# Side chains at a nanobody interface with a Methanospirillum adenylyltransferase

The target was a protein adenylyltransferase from Methanospirillum, possibly one domain of it, and the binder was a 122-residue nanobody. Every structure and binding effect described here was computed, and none was measured in a laboratory.

Target sequence: MTSAIKSEEIFSTLHHSLNVVKERYHVDKLALFGSRARGDAHDDSDIDILVDFAPGADLLDLSGLKLYYEDIFGRTVDVVPRRAIRQELREAILADAIEI

Starting design: QVQLQESGGGSVQAGGSLTLSCAASGYTSKIIEMGWFRQAPGKENEGVAAIILFVSRITYADSVKGRFTISRDNAKDTVYLRMNSLKPEDTAIYYCASSPIPNGLSGDYDYWGQGTQVTVSS

Folding the sequences together gives this model.
């Protein structure tokens, strides 16, 4: 049984885990984007996280970060590197993003 | 850099109740999950209950489900284990542990308290 997750729980978790993921996964910055950032998500919506990686990060950091938050939240988490945003979506995504 | 202090242990008759507390201090922003473990004399540590903070996802050992409840203080620096309907086989040293990653009831936690004794007489 998957519990619903409130947006305030997501923000708190991302905020308090920031130092952990910086150390473990070479993260520089995190932001929430998508419906959770816009405030129009329902409690079982996916969680969309925008990431800036520090130099030296690799694909294991990306996959590790995704699995880390999926273990914590118990649901699908989409982790998107900032440099991987498609050009045509960039302005819209960045306009809605909430930095952690 | 994280320090954990258990309290609330003691002796109680079978069927009784105790509540354990674990206060975390130091660099608590590294804590994502806290758990309670116990070790009876001559036995290995076993996981009792674990909670992923902020989202409150909880795991219990089968042997304590329905009797024990893990919870946290909203300030995130203290977790509790309320133990009801205690049995002699619950007698053990109870340890608090914390981790920056989810581990559930596995004992692969980064920081450990010193333990508090719980004794249940028949």
């Amino acid at each position: 049984m998957t519990s619903a997750i409130k947006s305030e729980e997501i923000f708190s978790t991302l905020h308090h885990s920031l130092n952990v993921v910086k150390e473990r996964y070479h993260v520089d910055k995190l932001a929430l984007f998508g419906s959770r950032a816009r405030g129009d998500a329902h409690d079982d919506s996916d969680i969309d996280i925008l990431v800036d990686f520090a130099p030296g990060a690799d694909l294991l950091d990306l996959s590790g970060l995704k699995l880390y938050y999926e273990d914590i939240f118990g649901r699908t988490v989409d982790v998107v590197p900032r440099r991987a945003i498609r050009q045509e979506l960039r302005e819209a995504i960045l306009a809605d993003a909430i930095e952690i | 850099q994280v320090q954990l202090q258990e309290s609330g242990g003691g002796s109680v008759q079978a069927g009784g109740s105790l509540t354990l507390s674990c206060a975390a201090s130091g660099y608590t922003s590294k804590i994502i999950e806290m758990g309670w473990f116990r070790q009876a004399p001559g036995k290995e540590n076993e996981g009792v209950a674990a909670i992923i903070l902020f989202v409150s996802r909880i795991t219990y050992a089968d042997s304590v489900k329905g009797r024990f409840t893990i919870s946290r203080d909203n300030a995130k620096d203290t977790v509790y284990l309320r133990m009801n309907s205690l049995k002699p086989e619950d007698t053990a040293i109870y340890y608090c542990a914390s981790s920056p990653i989810p581990n559930g009831l596995s004992g692969d936690y980064d920081y450990w308290g010193q333990g508090t004794q719980v004794t249940v007489s028949s």

Numbering runs sequentially along each chain and follows no antibody scheme. The starting nanobody sat on a mostly helical surface, using all three of its binding loops, or CDRs. In CDR1, K30 formed a salt bridge with target E23, and I32 lay against target S17 and I72.

In CDR2, I52 touched target I72, while F54 covered target S12, T13 and H16. V55 met target F73, and R57 ran along target F73 and G74. In CDR3, P100 rested on target V20 and made a backbone hydrogen bond to target Y68. I101 contacted target R24 and Y68, and P102 lay against target Y68, D71 and I72.

Each design was built from, and compared with, the best one so far, called the reference.

## 1. F54L

With F54L in CDR2, the nanobody was expected to be a weaker binder. The phenylalanine had covered S12, T13 and H16 on a target helix, but the leucine design could not be placed reliably. Leucine is also hydrophobic, so the ring's broad, flat face may have been what mattered.

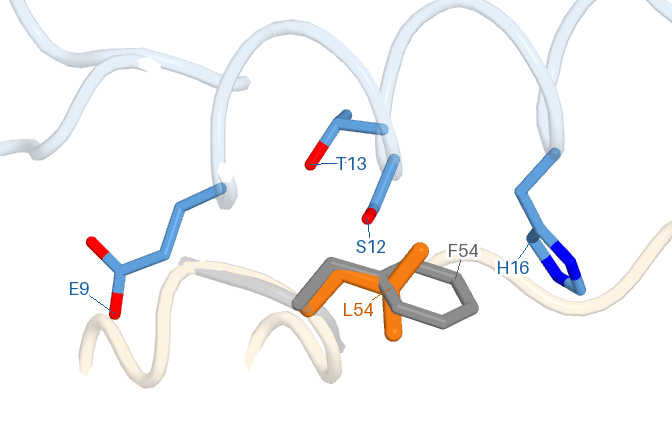
F54L is shown near target E9, S12, T13 and H16, with the old side chain gray, the new one orange and target residues blue. Dashes in these pictures mark polar contacts in a single prediction; the text follows the consensus of the predictions, so the two can differ.

## 2. I101F and N103R

The CDR3 substitutions I101F and N103R together came out ahead in the prediction. F101 kept the isoleucine's contacts with target R24 and Y68 and also reached target V20. Neither asparagine nor arginine at 103 engaged the target consistently, while binder I31 gained a backbone hydrogen bond to target H16.

The larger ring plausibly filled the space better, although this pair could not separate the two effects. Both substitutions entered the reference.

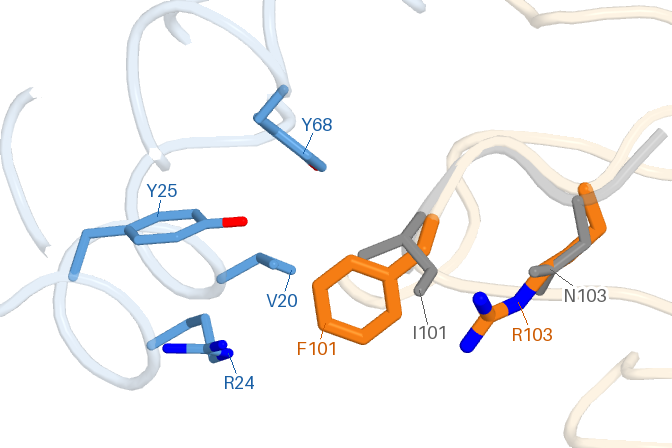
I101F and N103R are shown with target V20, R24, Y25 and Y68.

## 3. R57Y

R57Y, in CDR2, came out far behind in the prediction. In the reference, the arginine hydrogen-bonded to the backbone of target D71 and lay along target F73 and G74. The tyrosine design had no dependable placement, perhaps because a rigid ring could not follow the same path to the backbone.

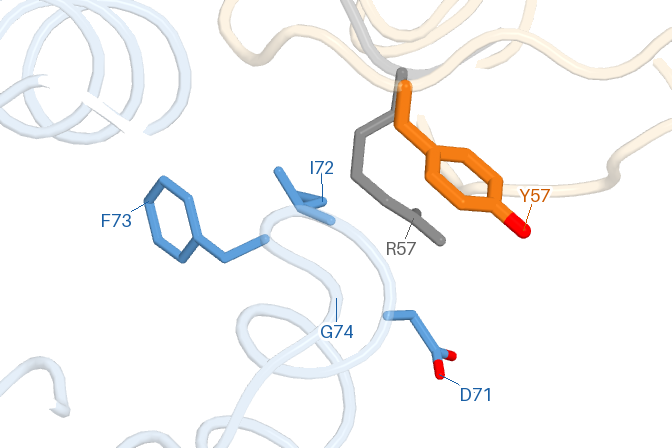
R57Y, laid onto the earlier design's pose, is shown with target D71, I72, F73 and G74.

## 4. R57K

R57K was expected to make a much weaker binder. Lysine kept the positive charge and the hydrogen bond to target D71's backbone, but lost the contacts with target F73 and G74. This suggested that arginine's flat guanidinium group supplied useful surface as well as charge.

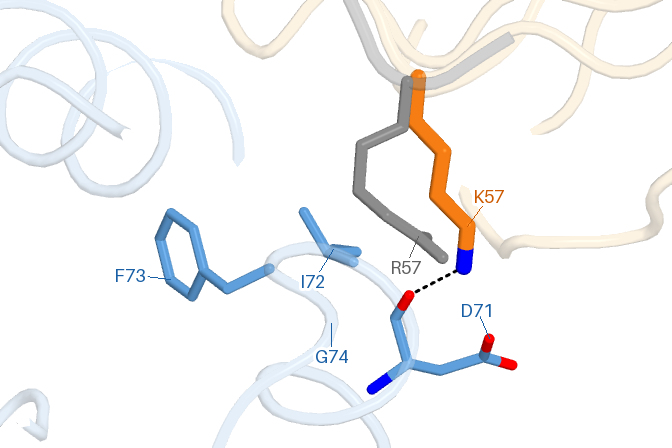
R57K is shown beside target D71, I72, F73 and G74.

## 5. F54S and F101E

Combining F54S in CDR2 with F101E in CDR3 put the design far behind in the prediction. One ring had covered target S12, T13 and H16, and the other target V20, R24 and Y68. With a small polar residue and an acid in their places, the binding arrangement became uncertain. Lost packing was a likely cause, but neither substitution could be singled out.

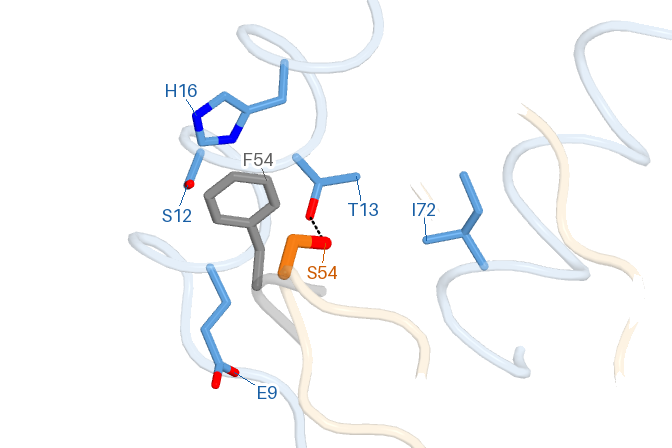
F54S is shown with target E9, S12, T13, H16 and I72.

## 6. I31V

I31V left the CDR1 variant about level with the reference in the prediction. Both residues hydrogen-bonded to target H16 through the backbone, which would explain why trimming the side chain mattered little. The reference kept I31.

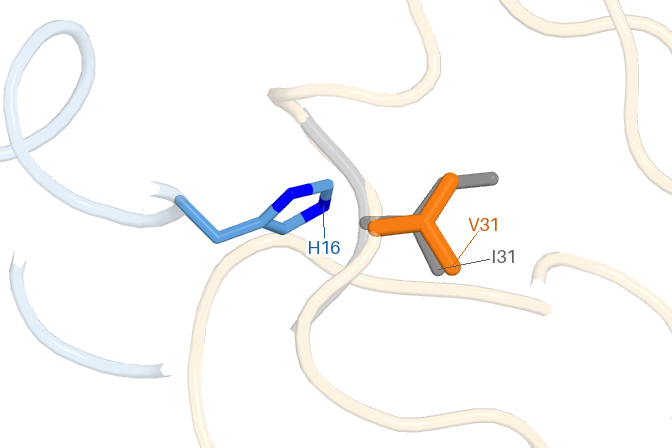
I31V is shown next to target H16.

## 7. F54P and V55I

The CDR2 pair F54P and V55I was expected to give a much weaker binder. F54 had lain over target S12, T13 and H16, and V55 against target I5 and F73, but the new design found no reliable position. Proline removes the aromatic face and restricts the backbone, while isoleucine adds bulk. Either could have disturbed the loop.

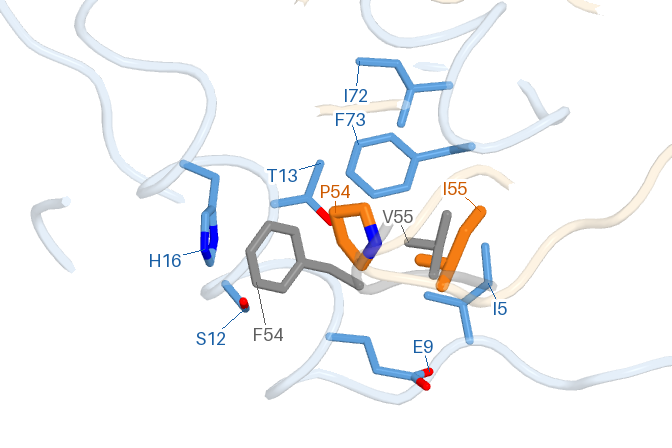
F54P and V55I are shown with target I5, E9, S12, T13, H16, I72 and F73.

## 8. I52L

After I52L in CDR2, the design came out behind in the prediction. Isoleucine had sat against target I72, whereas leucine only grazed target D71 and I72. Binder V55 picked up target I72, and binder R57 formed a salt bridge with target D71. However, binder T28 and I31 lost their backbone hydrogen bonds to target H16, and binder F54 lost target S12. Moving one branch of the side chain apparently shifted the wider fit.

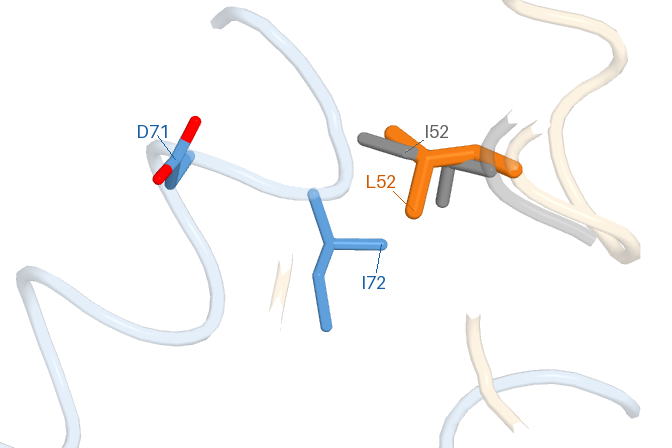
I52L is shown beside target D71 and I72.

## 9. I52Y and P100N

With I52Y in CDR2 and P100N in CDR3, a much weaker binder was expected. I52 had contacted target I72, while P100 had touched target V20 and hydrogen-bonded through its backbone to target Y68. The variant's placement was unreliable. Both substitutions brought polar groups to hydrophobic contacts, but their individual costs could not be read from this design.

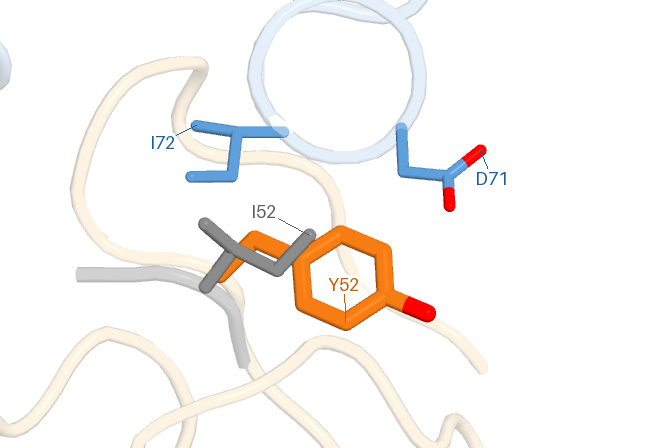
I52Y, laid onto the earlier design's pose, is shown with target D71 and I72.

## 10. I52Y

On its own, I52Y came out far behind in the prediction. The contact with target I72 gave way to an uncertain placement, so tyrosine was sufficient to do damage without P100N. Taken with the leucine result, this suggested a snug site suited to isoleucine's particular shape.

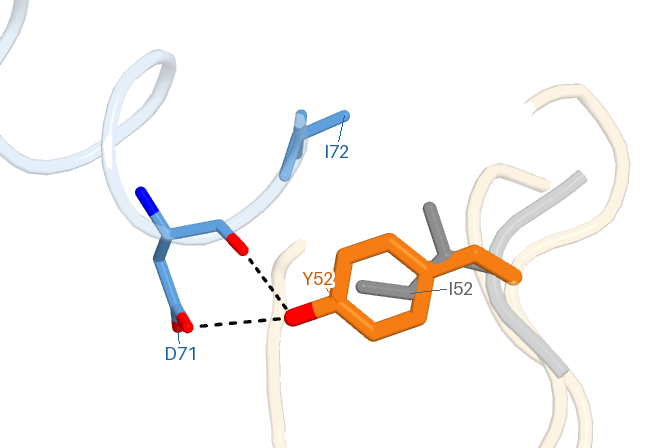
I52Y is shown next to target D71 and I72.

## 11. P100T

The CDR3 substitution P100T was expected to yield a much weaker binder. Threonine only brushed target V20 and Y68, losing proline's close packing and the backbone hydrogen bond to the latter. Binder K30 gained contact with target V20, but binder T28 lost its backbone hydrogen bond to target H16. Proline's ring probably served both as a contact surface and as a brace for the loop.

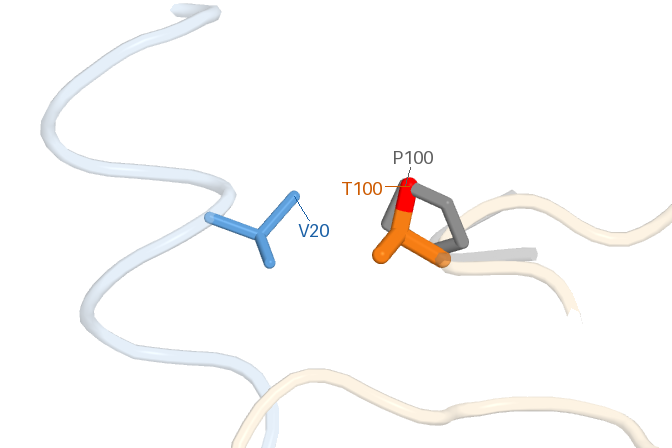
P100T is shown beside target V20.

## 12. K30D

K30D, a charge reversal in CDR1, came out ahead in the prediction. The lysine's salt bridge with target E23 disappeared, and the shorter aspartate settled against target V20. Binder Y27 gained a hydrogen bond to target N19, while binder T28 and I31 lost their backbone bonds to target H16.

The loop seemed to have found a better seat, though the contacts did not fully explain why. Exposed salt bridges often contribute little, because water competes for both charges. K30D was carried into the reference.

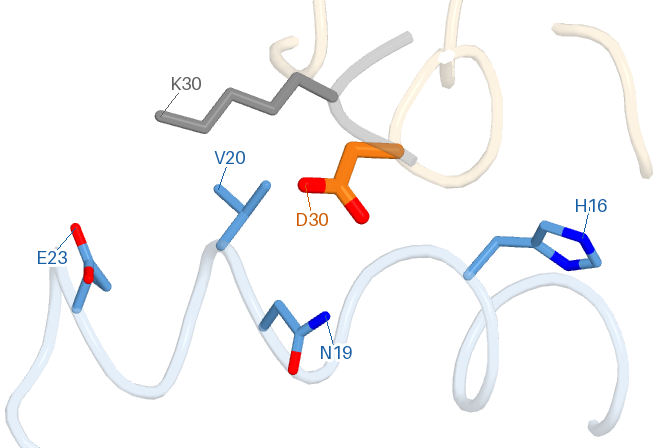
K30D is shown with target H16, N19, V20 and E23.

## 13. R57K

Tried in the updated reference, R57K was expected to be a weaker binder. Here the arginine hydrogen-bonded to the backbone of target I72 and lay along target F73 and G74. Lysine bonded to the backbone of target D71 and again gave up the packing, so charge alone seemed insufficient in either background.

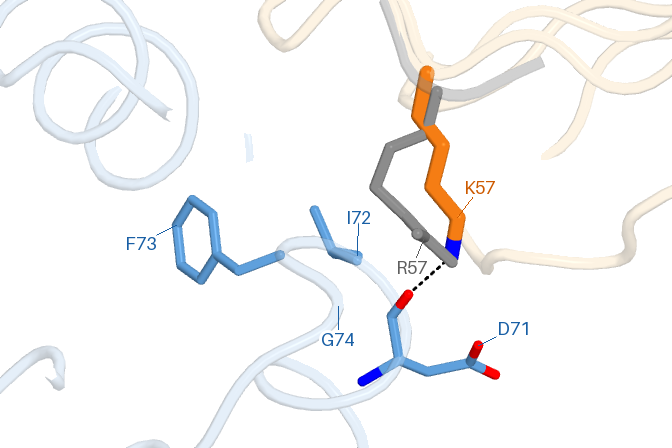
R57K is shown with target D71, I72, F73 and G74.

## 14. F54I

The design carrying F54I came out behind in the prediction. Isoleucine still touched target S12 and H16, but exchanged target T13 for target E9, and binder Y27 lost its hydrogen bond to target N19. As with leucine, a branched aliphatic side chain appeared to be a poor stand-in for the ring.

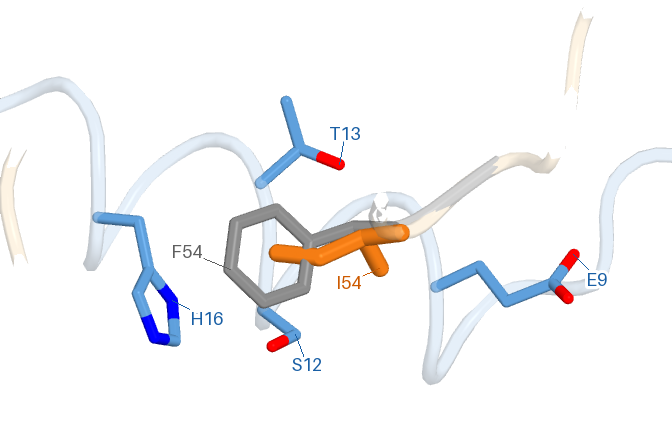
F54I is shown near target E9, S12, T13 and H16.

## 15. F101Y

With F101Y in CDR3, the design was expected to bind about as well as the reference. Tyrosine kept target V20 and Y68 but lost target R24, while binder V55 gained contact with target E9. The shared aromatic ring probably preserved most of the fit, and the hydroxyl brought no evident benefit. F101 stayed.

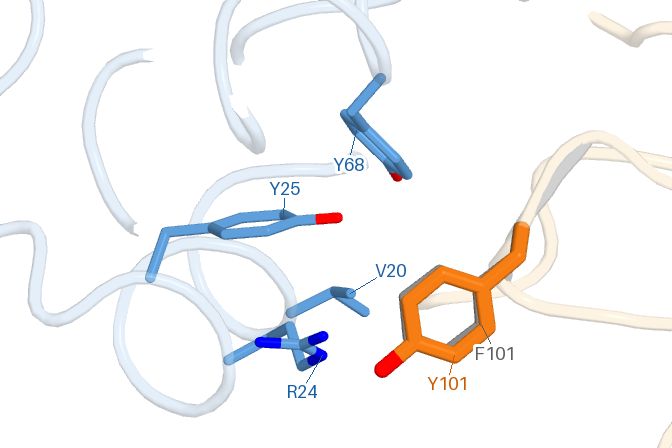
F101Y is shown with target V20, R24, Y25 and Y68.

## 16. D30T

D30T left the CDR1 variant far behind in the prediction. Threonine lost the aspartate's contact with target V20 and only skimmed target H16, and the hydrogen bond from binder Y27 to target N19 vanished. Merely replacing lysine with something short was therefore unlikely to explain the earlier gain. Aspartate's shape or charge may have helped position the loop.

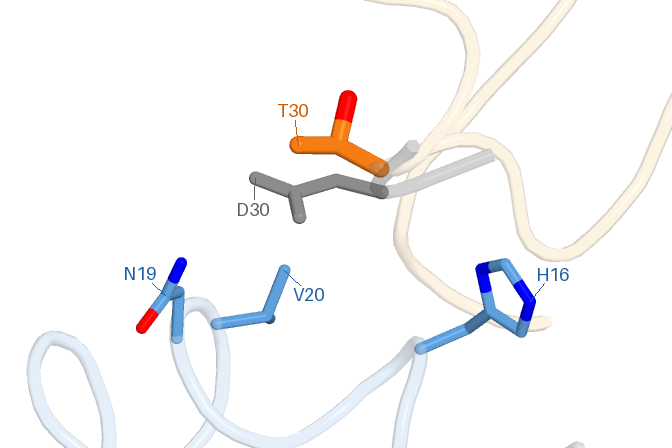
D30T is shown with target H16, N19 and V20.

## 17. S29N

S29N in CDR1 was expected to make a stronger binder. Serine and asparagine both made only glancing contact with target H16, so the contacts did not explain the improvement. An effect on the loop's preferred shape was one possibility. The reference took on S29N.

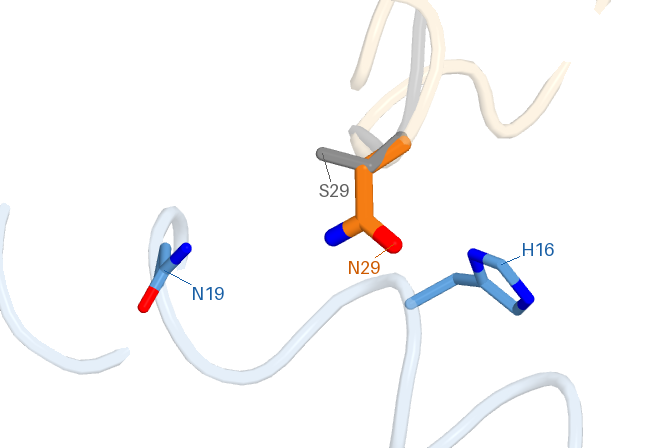
S29N is shown near target H16 and N19.

## 18. F101I

Restoring the original CDR3 residue with F101I put the design far behind in the prediction. Isoleucine touched only target R24, where phenylalanine had also reached target V20 and Y68. Because binder R103 remained, this isolated the value of the ring in this background and supported its role in design 2. The contribution of N103R remained unknown.

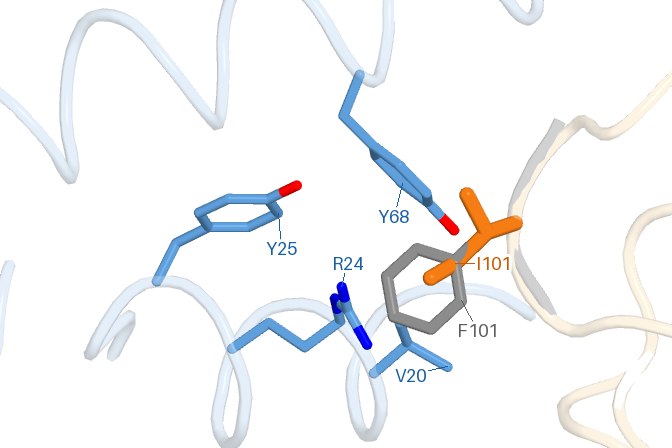
F101I is shown with target V20, R24, Y25 and Y68.

## What the predictions favor against this target

The best was design 17, which carried S29N, K30D, I101F and N103R. It was expected to be a much stronger binder than the starting nanobody, and its interface was modelled with confidence.

Final design: QVQLQESGGGSVQAGGSLTLSCAASGYTNDIIEMGWFRQAPGKENEGVAAIILFVSRITYADSVKGRFTISRDNAKDTVYLRMNSLKPEDTAIYYCASSPFPRGLSGDYDYWGQGTQVTVSS

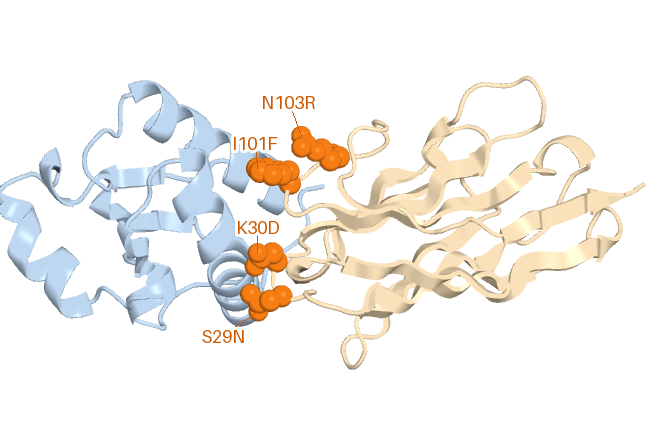
The final complex is shown with the target pale blue, the binder pale orange and side chains that differ from the start as orange spheres.

The predictions favored aromatic rings at two binder positions. One was phenylalanine at 54, over target S12, T13 and H16. The other was phenylalanine at 101, against target V20, R24 and Y68, with tyrosine about equally acceptable there.

Closely fitting side chains were preferred around them: isoleucine at 52 against target I72, and proline at 100 against target V20 and Y68. Position 57 favored arginine, which combined bonds to the backbone of target D71 and I72 with packing along target F73 and G74. Binder I32, V55 and P102 also lined the interface, but were never varied individually.

In CDR1, the predictions favored aspartate at 30 beside target V20, accompanied by the hydrogen bond from binder Y27 to target N19. Asparagine at 29 helped for unclear reasons, and position 31 tolerated valine.

The substitutions to avoid were aliphatic replacements for either ring, leucine or tyrosine at 52, lysine or tyrosine at 57, and threonine at 30 or 100. At the central contacts, matching charge or hydrophobicity was not enough to preserve predicted binding, and side-chain shape appeared to matter as well.